Engineer: The target is a DUF4365 domain-containing protein, with this sequence: MHKNVHQGLHGEGFIHALACAGGFITARATLDVDGVDLQIAFPGPRGTVRSPKIEVQVKSASSPSIRDGVLFHRLSAIHHNHLAGPGFQVPRFLAVVIVPQETADYAVCTDEHMRLSTAAYWRSLADQELRPVGEGHPESVTVEVPLRNLLTVRAIRCLLEGDLEGAAR

The starting minibinder is: HNLEIIKRILAKQYYAKMKALQEAILDKKLTPEEAQKKFLEIFAGFKQALEANGINDEEYIQEKYEDGADDVDFWIDLGIELNQ

Predicted complex (target, then binder):
């Protein structure tokens, strides 16, 4: 398997495992028409009108750039625009999964636990403007992801409830 | 033995040097030209160490080169952005 594909699968699997551990329902997009990798939902029986959902674009980084409690991640202008601005019926978030440099370090298993390395961080881009795409415009955007935005079971629950400040640690 | 163990040790040494290079680039201790030169020196040393130990996996070596080159390009750009 090509390393970039393997890294992407591990990053998506990391988020999926975290959501499952929190008791959330997950679904993957069957068509890649909207740039969303994963939908996370609060399970019934609370009724479908009040069953919150979020959509997550999952990115991974093996060489994260961190300064002053901020993770800097390069995102294509197209992928940025799939998350940016208001008006989505389902709230959207970026998740950046920091992964080991070597694929052999992705999972460590013992009789007591499985450790998936390393950590994920979230950001809303709802306050960001769309970037122009095409000739004469940058192909990528640097996104700032605060390290206080650690993606945990509690954080996912807060995001599902629309409580972005409570999702931060 | 084992070539896999040696490969992991050499890779860890390479990653440590690349982490130090990242810090230097982001802290404005190197120009873009100096950063590119330093990367090539680090990578040449890594490649030579692999070959000296009988590790000649061309696909692995090329993959690490491309990853490192892309990382340095981003760190250079980020260092400029952080200082504007």
């Amino acid at each position: 398997m090509h390393k970039n594909v393997h890294q992407g699968l591990h990053g998506e699997g990391f988020i999926h495992a975290l959501a499952c551990a929190g008791g959330f329902i997950t679904a993957r997009a069957t068509l890649d028409v909207d740039g969303v990798d994963l939908q996370i939902a609060f399970p019934g029986p609370r009724g479908t009108v009040r069953s919150p959902k979020i959509e997550v674009q999952v990115k991974s980084a093996s060489s994260p750039s961190i300064r002053d409690g901020v993770l800097f991640h390069r995102l294509s202008a197209i992928h940025h625009n799939h998350l940016a601005g208001p008006g989505f019926q389902v709230p959207r978030f970026l998740a950046v999964v920091i992964v080991p440099q070597e694929t052999a370090d992705y999972a460590v298993c013992t009789d007591e636990h499985m450790r998936l390395s390393t950590a994920a961080y979230w950001r809303s881009l709802a306050d960001q403007e769309l970037r122009p795409v095409g000739e004469g415009h940058p192909e990528s955007v640097t996104v700032e992801v605060p390290l206080r935005n650690l993606l945990t079971v509690r954080a996912i629950r807060c995001l599902l409830e629309g409580d972005l400040e409570g999702a931060a640690r | 033995h084992n070539l896999e163990i040696i490969k992991r040790i050499l890779a860890k040494q390479y990653y440590a040097k690349m982490k130090a290079l990242q810090e230097a680039i982001l802290d404005k201790k190197l120009t873009p030209e100096e950063a590119q030169k330093k990367f090539l020196e680090i990578f040449a040393g890594f490649k030579q160490a692999l070959e000296a130990n009988g590790i000649n996996d061309e696909e692995y070596i090329q993959e690490k080169y491309e990853d490192g080159a892309d990382d340095v390009d981003f760190w250079i750009d980020l260092g400029i952005e952080l200082n504007q």

Analyst: Nothing here is measured; the structures and all effects on binding are computed predictions.

Engineer: Binder E23, in helix 1, makes a salt bridge and a backbone hydrogen bond with target R67. Does the E23->D mutant enhance binding to the target?

Analyst: No, predicted binding is about the same, so the starting design remains the incumbent. The shorter aspartate keeps the salt bridge but loses the hydrogen bond, which suggests that the charge pairing matters more here.

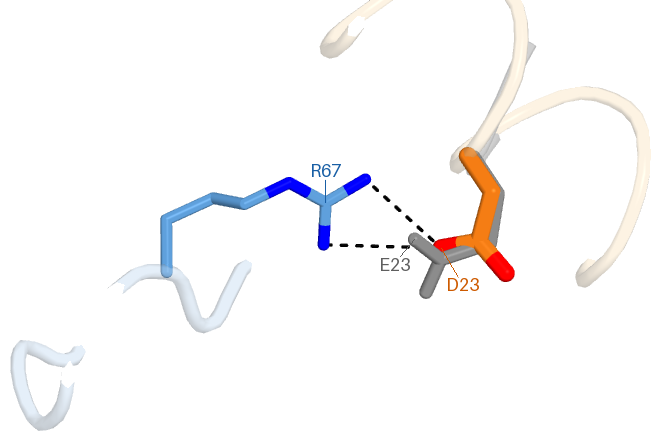
Binder edit E23->D beside target R67, with the old side chain in gray, the new one in orange and the target residue in blue. The close-ups each come from a single predicted structure, whose polar contacts are dashed; the text counts only contacts that most of the models share.

Engineer: Binder Q62, in helix 3, has no steady contact with the target. How would Q62->E change the binder's engagement?

Analyst: It leaves modelled engagement essentially unchanged, and the edit is not kept. The glutamate finds no partner either, so the added charge probably sits too far from the target to matter.

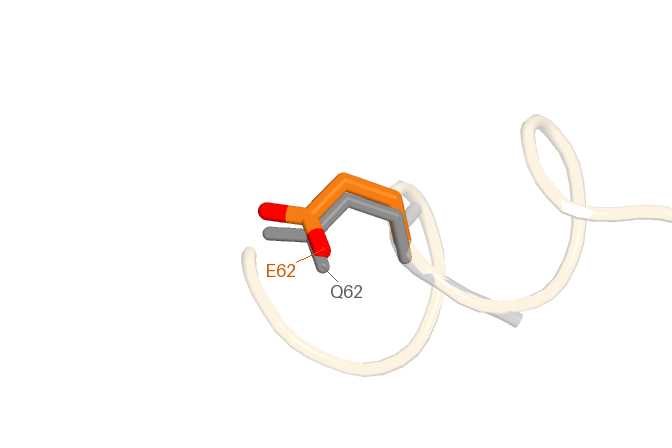
Binder edit Q62->E, with no target residue near enough to be drawn.

Engineer: Binder I25, in helix 1, also makes no lasting contact with the target. What's the verdict on I25->T?

Analyst: Favourable: predicted binding improves, and this mutant becomes the incumbent. The threonine stays off the target too, while binder F74 stops packing against target F72. A smaller, more polar side chain might alter how the helices settle together, but the contacts don't explain the gain.

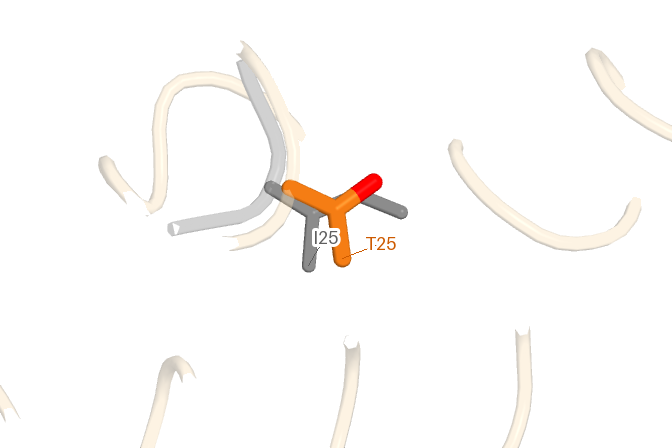
Binder edit I25->T, with no target residue close enough to show.

Engineer: Binder D27, in helix 1, forms a salt bridge with target R67. Does D27->L favour binding or disfavour it?

Analyst: It strongly disfavours it in the prediction, so D27 stays. Leucine only grazes target R67, and its neighbours let go of that arginine: binder E23 loses its salt bridge and backbone hydrogen bond, and binder L26 loses its packing. The aspartate probably holds the long, flexible arginine where the others can reach it, which an uncharged leucine is poorly suited to do.

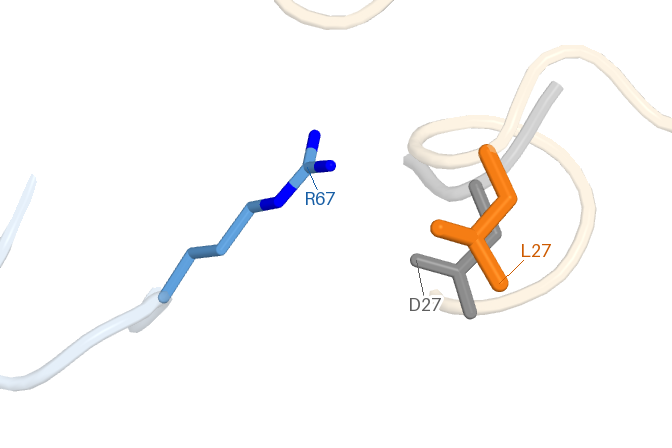
Binder edit D27->L beside target R67.

Engineer: Binder K28 lies in a loop and has no steady partner on the target. Does the K28->G mutant enhance binding?

Analyst: Yes, it is predicted to enhance binding, and G28 joins T25 in the incumbent. The glycine makes no stable contact itself, but binder F74 regains its packing against target F72 and also reaches target T142. Glycine allows backbone angles that other residues resist, so it may ease the turn out of helix 1 and let the helices seat better.

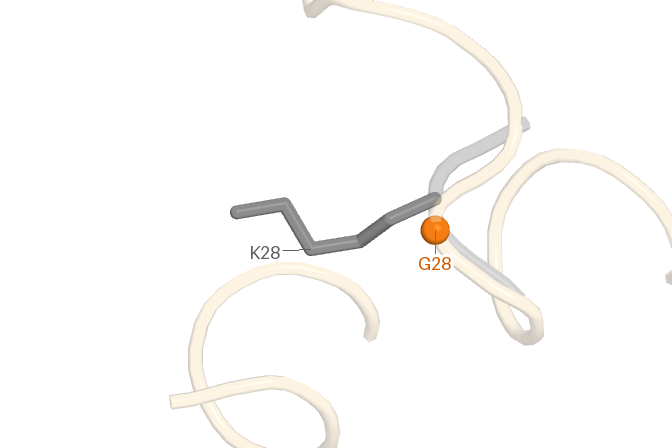
Binder edit K28->G, with no target residue within drawing range.

Engineer: In the incumbent, binder D67 in helix 3 just brushes target K3 and N4. How would D67->S change engagement with the target?

Analyst: It greatly weakens predicted engagement, and the incumbent stands. The binder adopts a different pose, in which the serine hydrogen bonds to target K59 and rests against target H79. The aspartate's negative charge near target K3 may help select the earlier pose, despite how lightly it touches. New contacts mean little in isolation when the whole binder has moved.

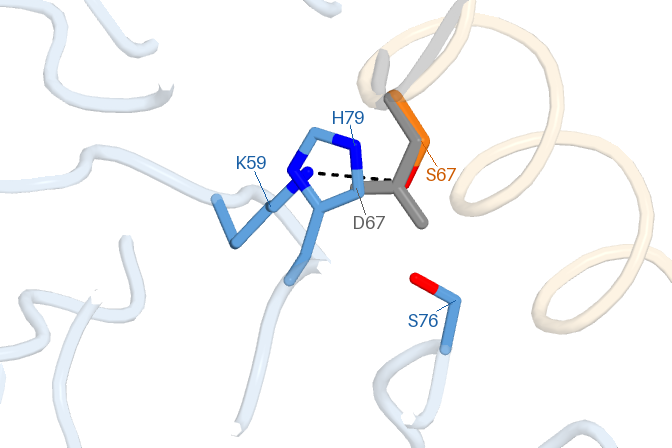
Binder edit D67->S, with the old binder laid onto the new pose and target K59, S76 and H79 drawn.

Engineer: With T25 and G28 in place, binder E23 still has its salt bridge and backbone hydrogen bond to target R67. What's the verdict on E23->D in this background?

Analyst: Neutral. Computed binding is about the same, so E23 stays. This time the aspartate preserves both interactions. Elsewhere, binder K19 comes close to the similarly charged target R67, and binder D70 loses a salt bridge with target R74, with no clear net cost. Either acid seems to serve at position 23.

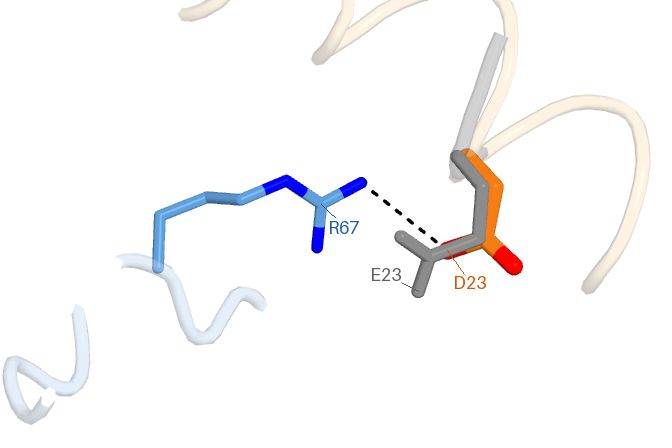
Binder edit E23->D in the T25/G28 background, beside target R67.

Engineer: Binder L78, in helix 3, lies against target F72. Does L78->S favour binding or disfavour it?

Analyst: It is expected to disfavour it heavily, and the edit is dropped. No reliable bound arrangement emerges, so there are no new contacts to describe. Leucine offers a nonpolar surface that can shield the phenyl ring from water. A small, polar serine probably leaves that patch uncovered, and it may also make the helix less stable.

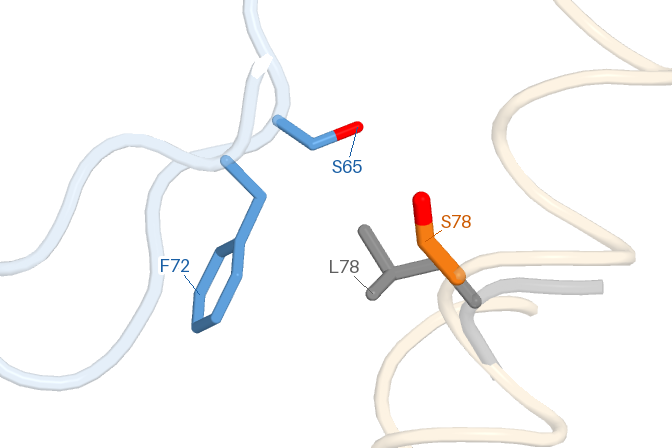
Binder edit L78->S with target S65 and F72.

Engineer: Binder D71, also in helix 3, hydrogen bonds to target S63. Does the D71->P mutant enhance binding?

Analyst: No, it sharply reduces predicted binding, and D71 is retained. This mutant cannot be placed on the target with confidence either. Proline removes the carboxylate that accepts the hydrogen bond, and it lacks the backbone NH that a helix relies on. Either could be responsible, so this doesn't establish how much the hydrogen bond alone is worth.

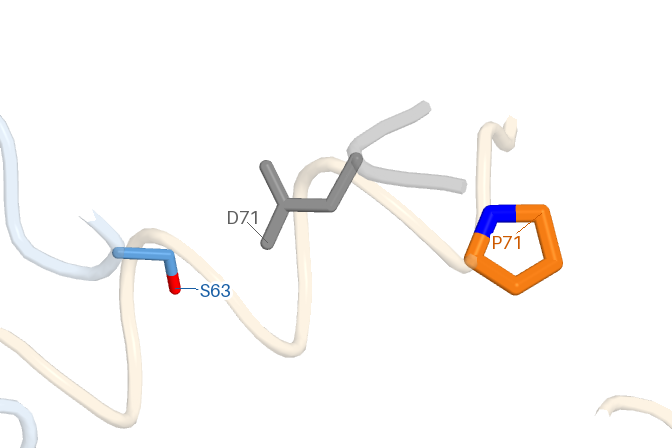
Binder edit D71->P, with the mutant laid onto the earlier design's pose beside target S63.

Engineer: Binder Q22, in helix 1, hydrogen bonds to target S65 and to the backbone of target S63 and P64. How would Q22->T change engagement?

Analyst: Modelled engagement becomes much weaker, so the incumbent keeps Q22. Threonine makes no steady contact with the target. Binder E23 also loses its backbone hydrogen bond to target R67, and binder L26 comes away from target S65 and R67. Glutamine's amide can both donate and accept hydrogen bonds at the end of a long side chain. Threonine is polar too, but probably too short to anchor this stretch.

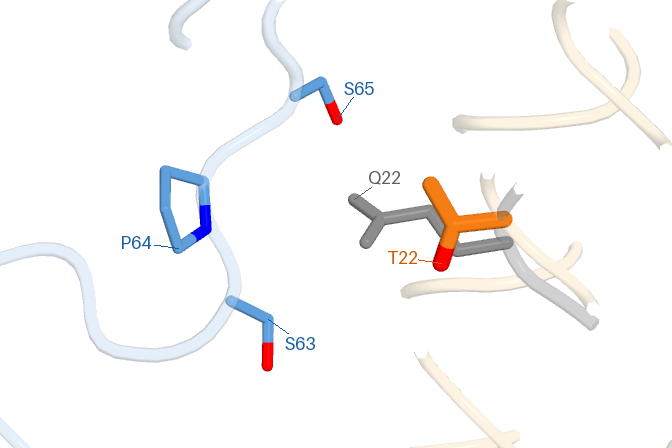
Binder edit Q22->T with target S63, P64 and S65.

Engineer: Binder K12, in helix 1, has no persistent contact with the target. What's the verdict on K12->E?

Analyst: Favourable: binding is predicted to improve, and E12 is carried forward with T25 and G28. The glutamate sits near target D105, a like charge that would ordinarily repel it. Meanwhile binder R8 gains packing against target E102 and binder F74 against target H73, while the salt bridge from binder D70 to target R74 disappears. The benefit may come from a small resettling of the interface, since the glutamate's own surroundings don't account for it.

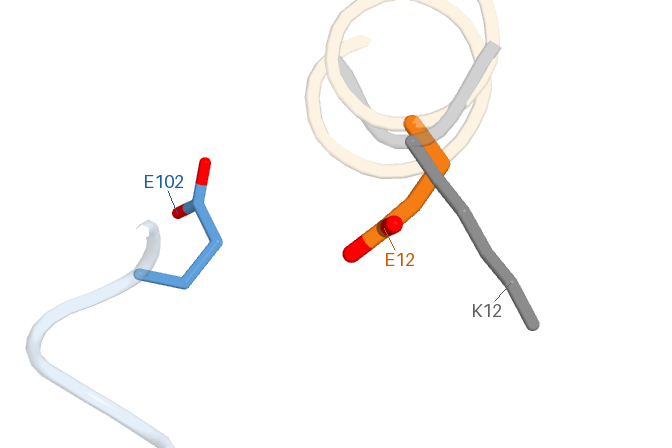
Binder edit K12->E with target E102.

Engineer: Binder D27 still pairs with target R67. Does D27->E, which keeps the charge, favour binding or disfavour it?

Analyst: Disfavours it, by the prediction, and the incumbent is unchanged. The glutamate has no steady hold on the target, and binder L26 no longer packs against target R67. Binder E63 gains a hydrogen bond to the backbone of target K3, but that doesn't compensate. Together with the leucine mutant, this suggests that position 27 needs both the charge and aspartate's shorter reach.

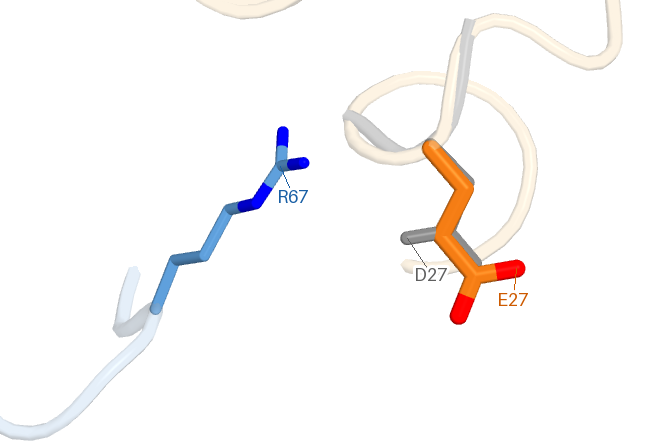
Binder edit D27->E beside target R67.

Engineer: Binder L26, in helix 1, nestles against target S65 and R67. Does the L26->A mutant enhance binding?

Analyst: No, computed binding is far weaker, so L26 stays. Alanine still touches target R67 but no longer reaches target S65. Binder W75 loses its hydrogen bond to that serine, and binder F74 slips off target T142, which now hydrogen bonds with binder E81. Leucine's bulk probably fills the space where helices 1 and 3 meet the target strand, supporting contacts from both.

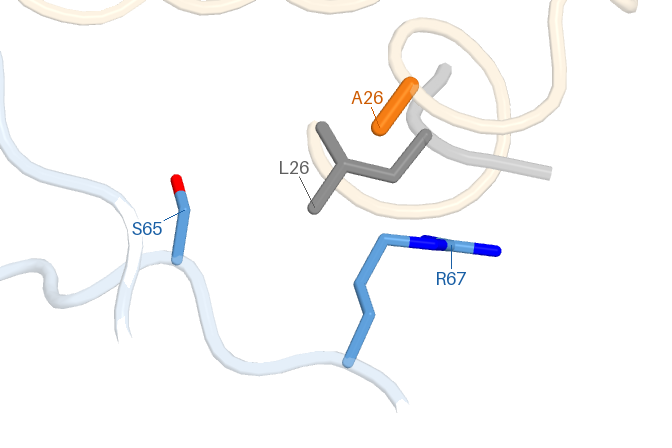
Binder edit L26->A with target S65 and R67.

Engineer: Binder A11, in helix 1, makes only glancing contact with target E102. How would A11->L change engagement?

Analyst: It is predicted to weaken engagement greatly, and the edit is set aside. Despite its size, leucine still only skims target E102. Binder R8 loses its packing against that glutamate, and binder E63 loses its packing against target K3, although the salt bridge from binder D70 to target R74 returns. The larger nonpolar side chain may crowd its neighbours while offering little to a charged surface.

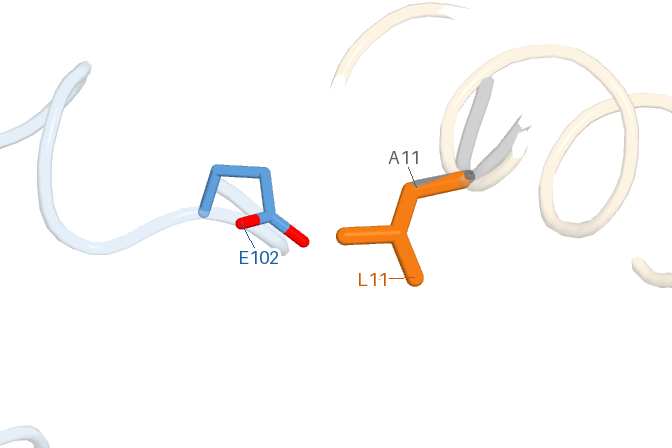
Binder edit A11->L beside target E102.

Engineer: Back at binder L26, which rests on target S65 and R67, what's the verdict on L26->D?

Analyst: Unfavourable, with weaker predicted binding, though the drop is smaller than with alanine. The incumbent holds. Aspartate hydrogen bonds to target S65 and makes a backbone hydrogen bond with target R67, but binder D27 loses its salt bridge to that arginine. Farther away, binder Y60 gains a hydrogen bond and binder K64 a salt bridge with target E102, and binder D67 pairs with target K3. Binder R8 and E63 stop packing against target E102 and K3, respectively. Polar contacts seem to replace only part of what leucine's packing provides, and adjacent acids may compete for the arginine.

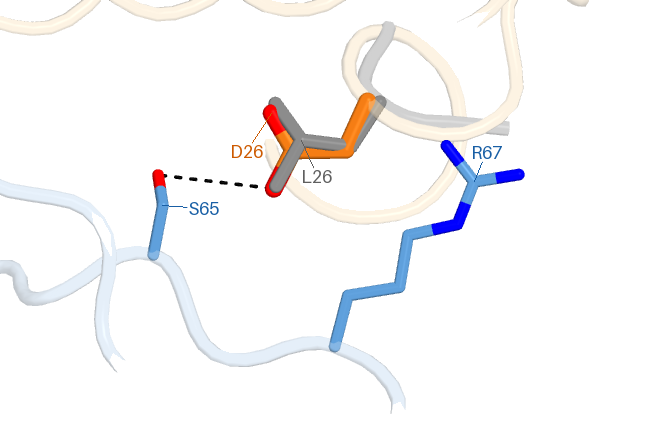
Binder edit L26->D with target S65 and R67.

Engineer: Which design is best overall?

Analyst: The incumbent carrying K12->E/I25->T/K28->G. It is predicted to bind far better than the starting design, and its interface is modelled with confidence. Its sequence is: HNLEIIKRILAEQYYAKMKALQEATLDGKLTPEEAQKKFLEIFAGFKQALEANGINDEEYIQEKYEDGADDVDFWIDLGIELNQ

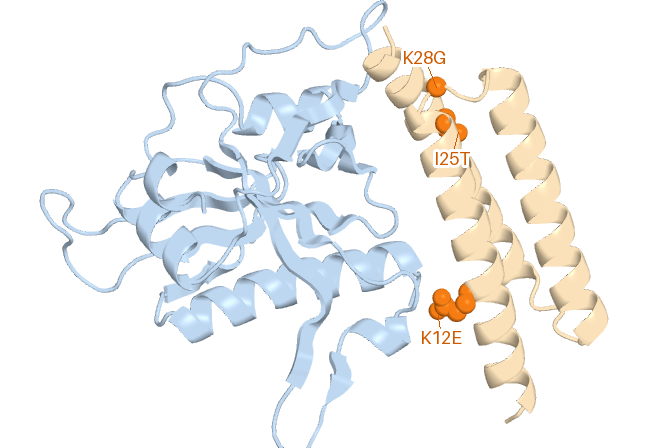
The whole final complex, with the target in pale blue, the binder in pale orange and the side chains that differ from the start as orange spheres.

Engineer: What does this target want from a binder?

Analyst: The predictions favour a close fit between binder helix 1 and the target stretch from S63 to R67. On the binder, that means a long amide at 22 for hydrogen bonding, either acid at 23, leucine's bulk at 26 and aspartate at 27 to pair with target R67.

On helix 3, they favour nonpolar cover for target F72, supplied by binder F74, L78 and L82, with binder D71 and W75 hydrogen bonding to target S63 and S65. Binder R8 and Y15 meet the target patch formed by Q101, E102 and D105. Of these binder residues, only L78 and D71 are probed by edits, so the case for the others rests on modelled contacts.

The predictions also favour keeping alanine at binder position 11 and aspartate at 67, however slight their contacts look. They argue against shrinking binder residues 22, 26 or 78, lengthening or neutralising 27, or putting proline at 71. The predicted gains come from glutamate at 12, threonine at 25 and glycine at 28, all replacing residues with no steady target contact, so the favoured approach is to preserve the side chains that grip the target and vary the positions around them.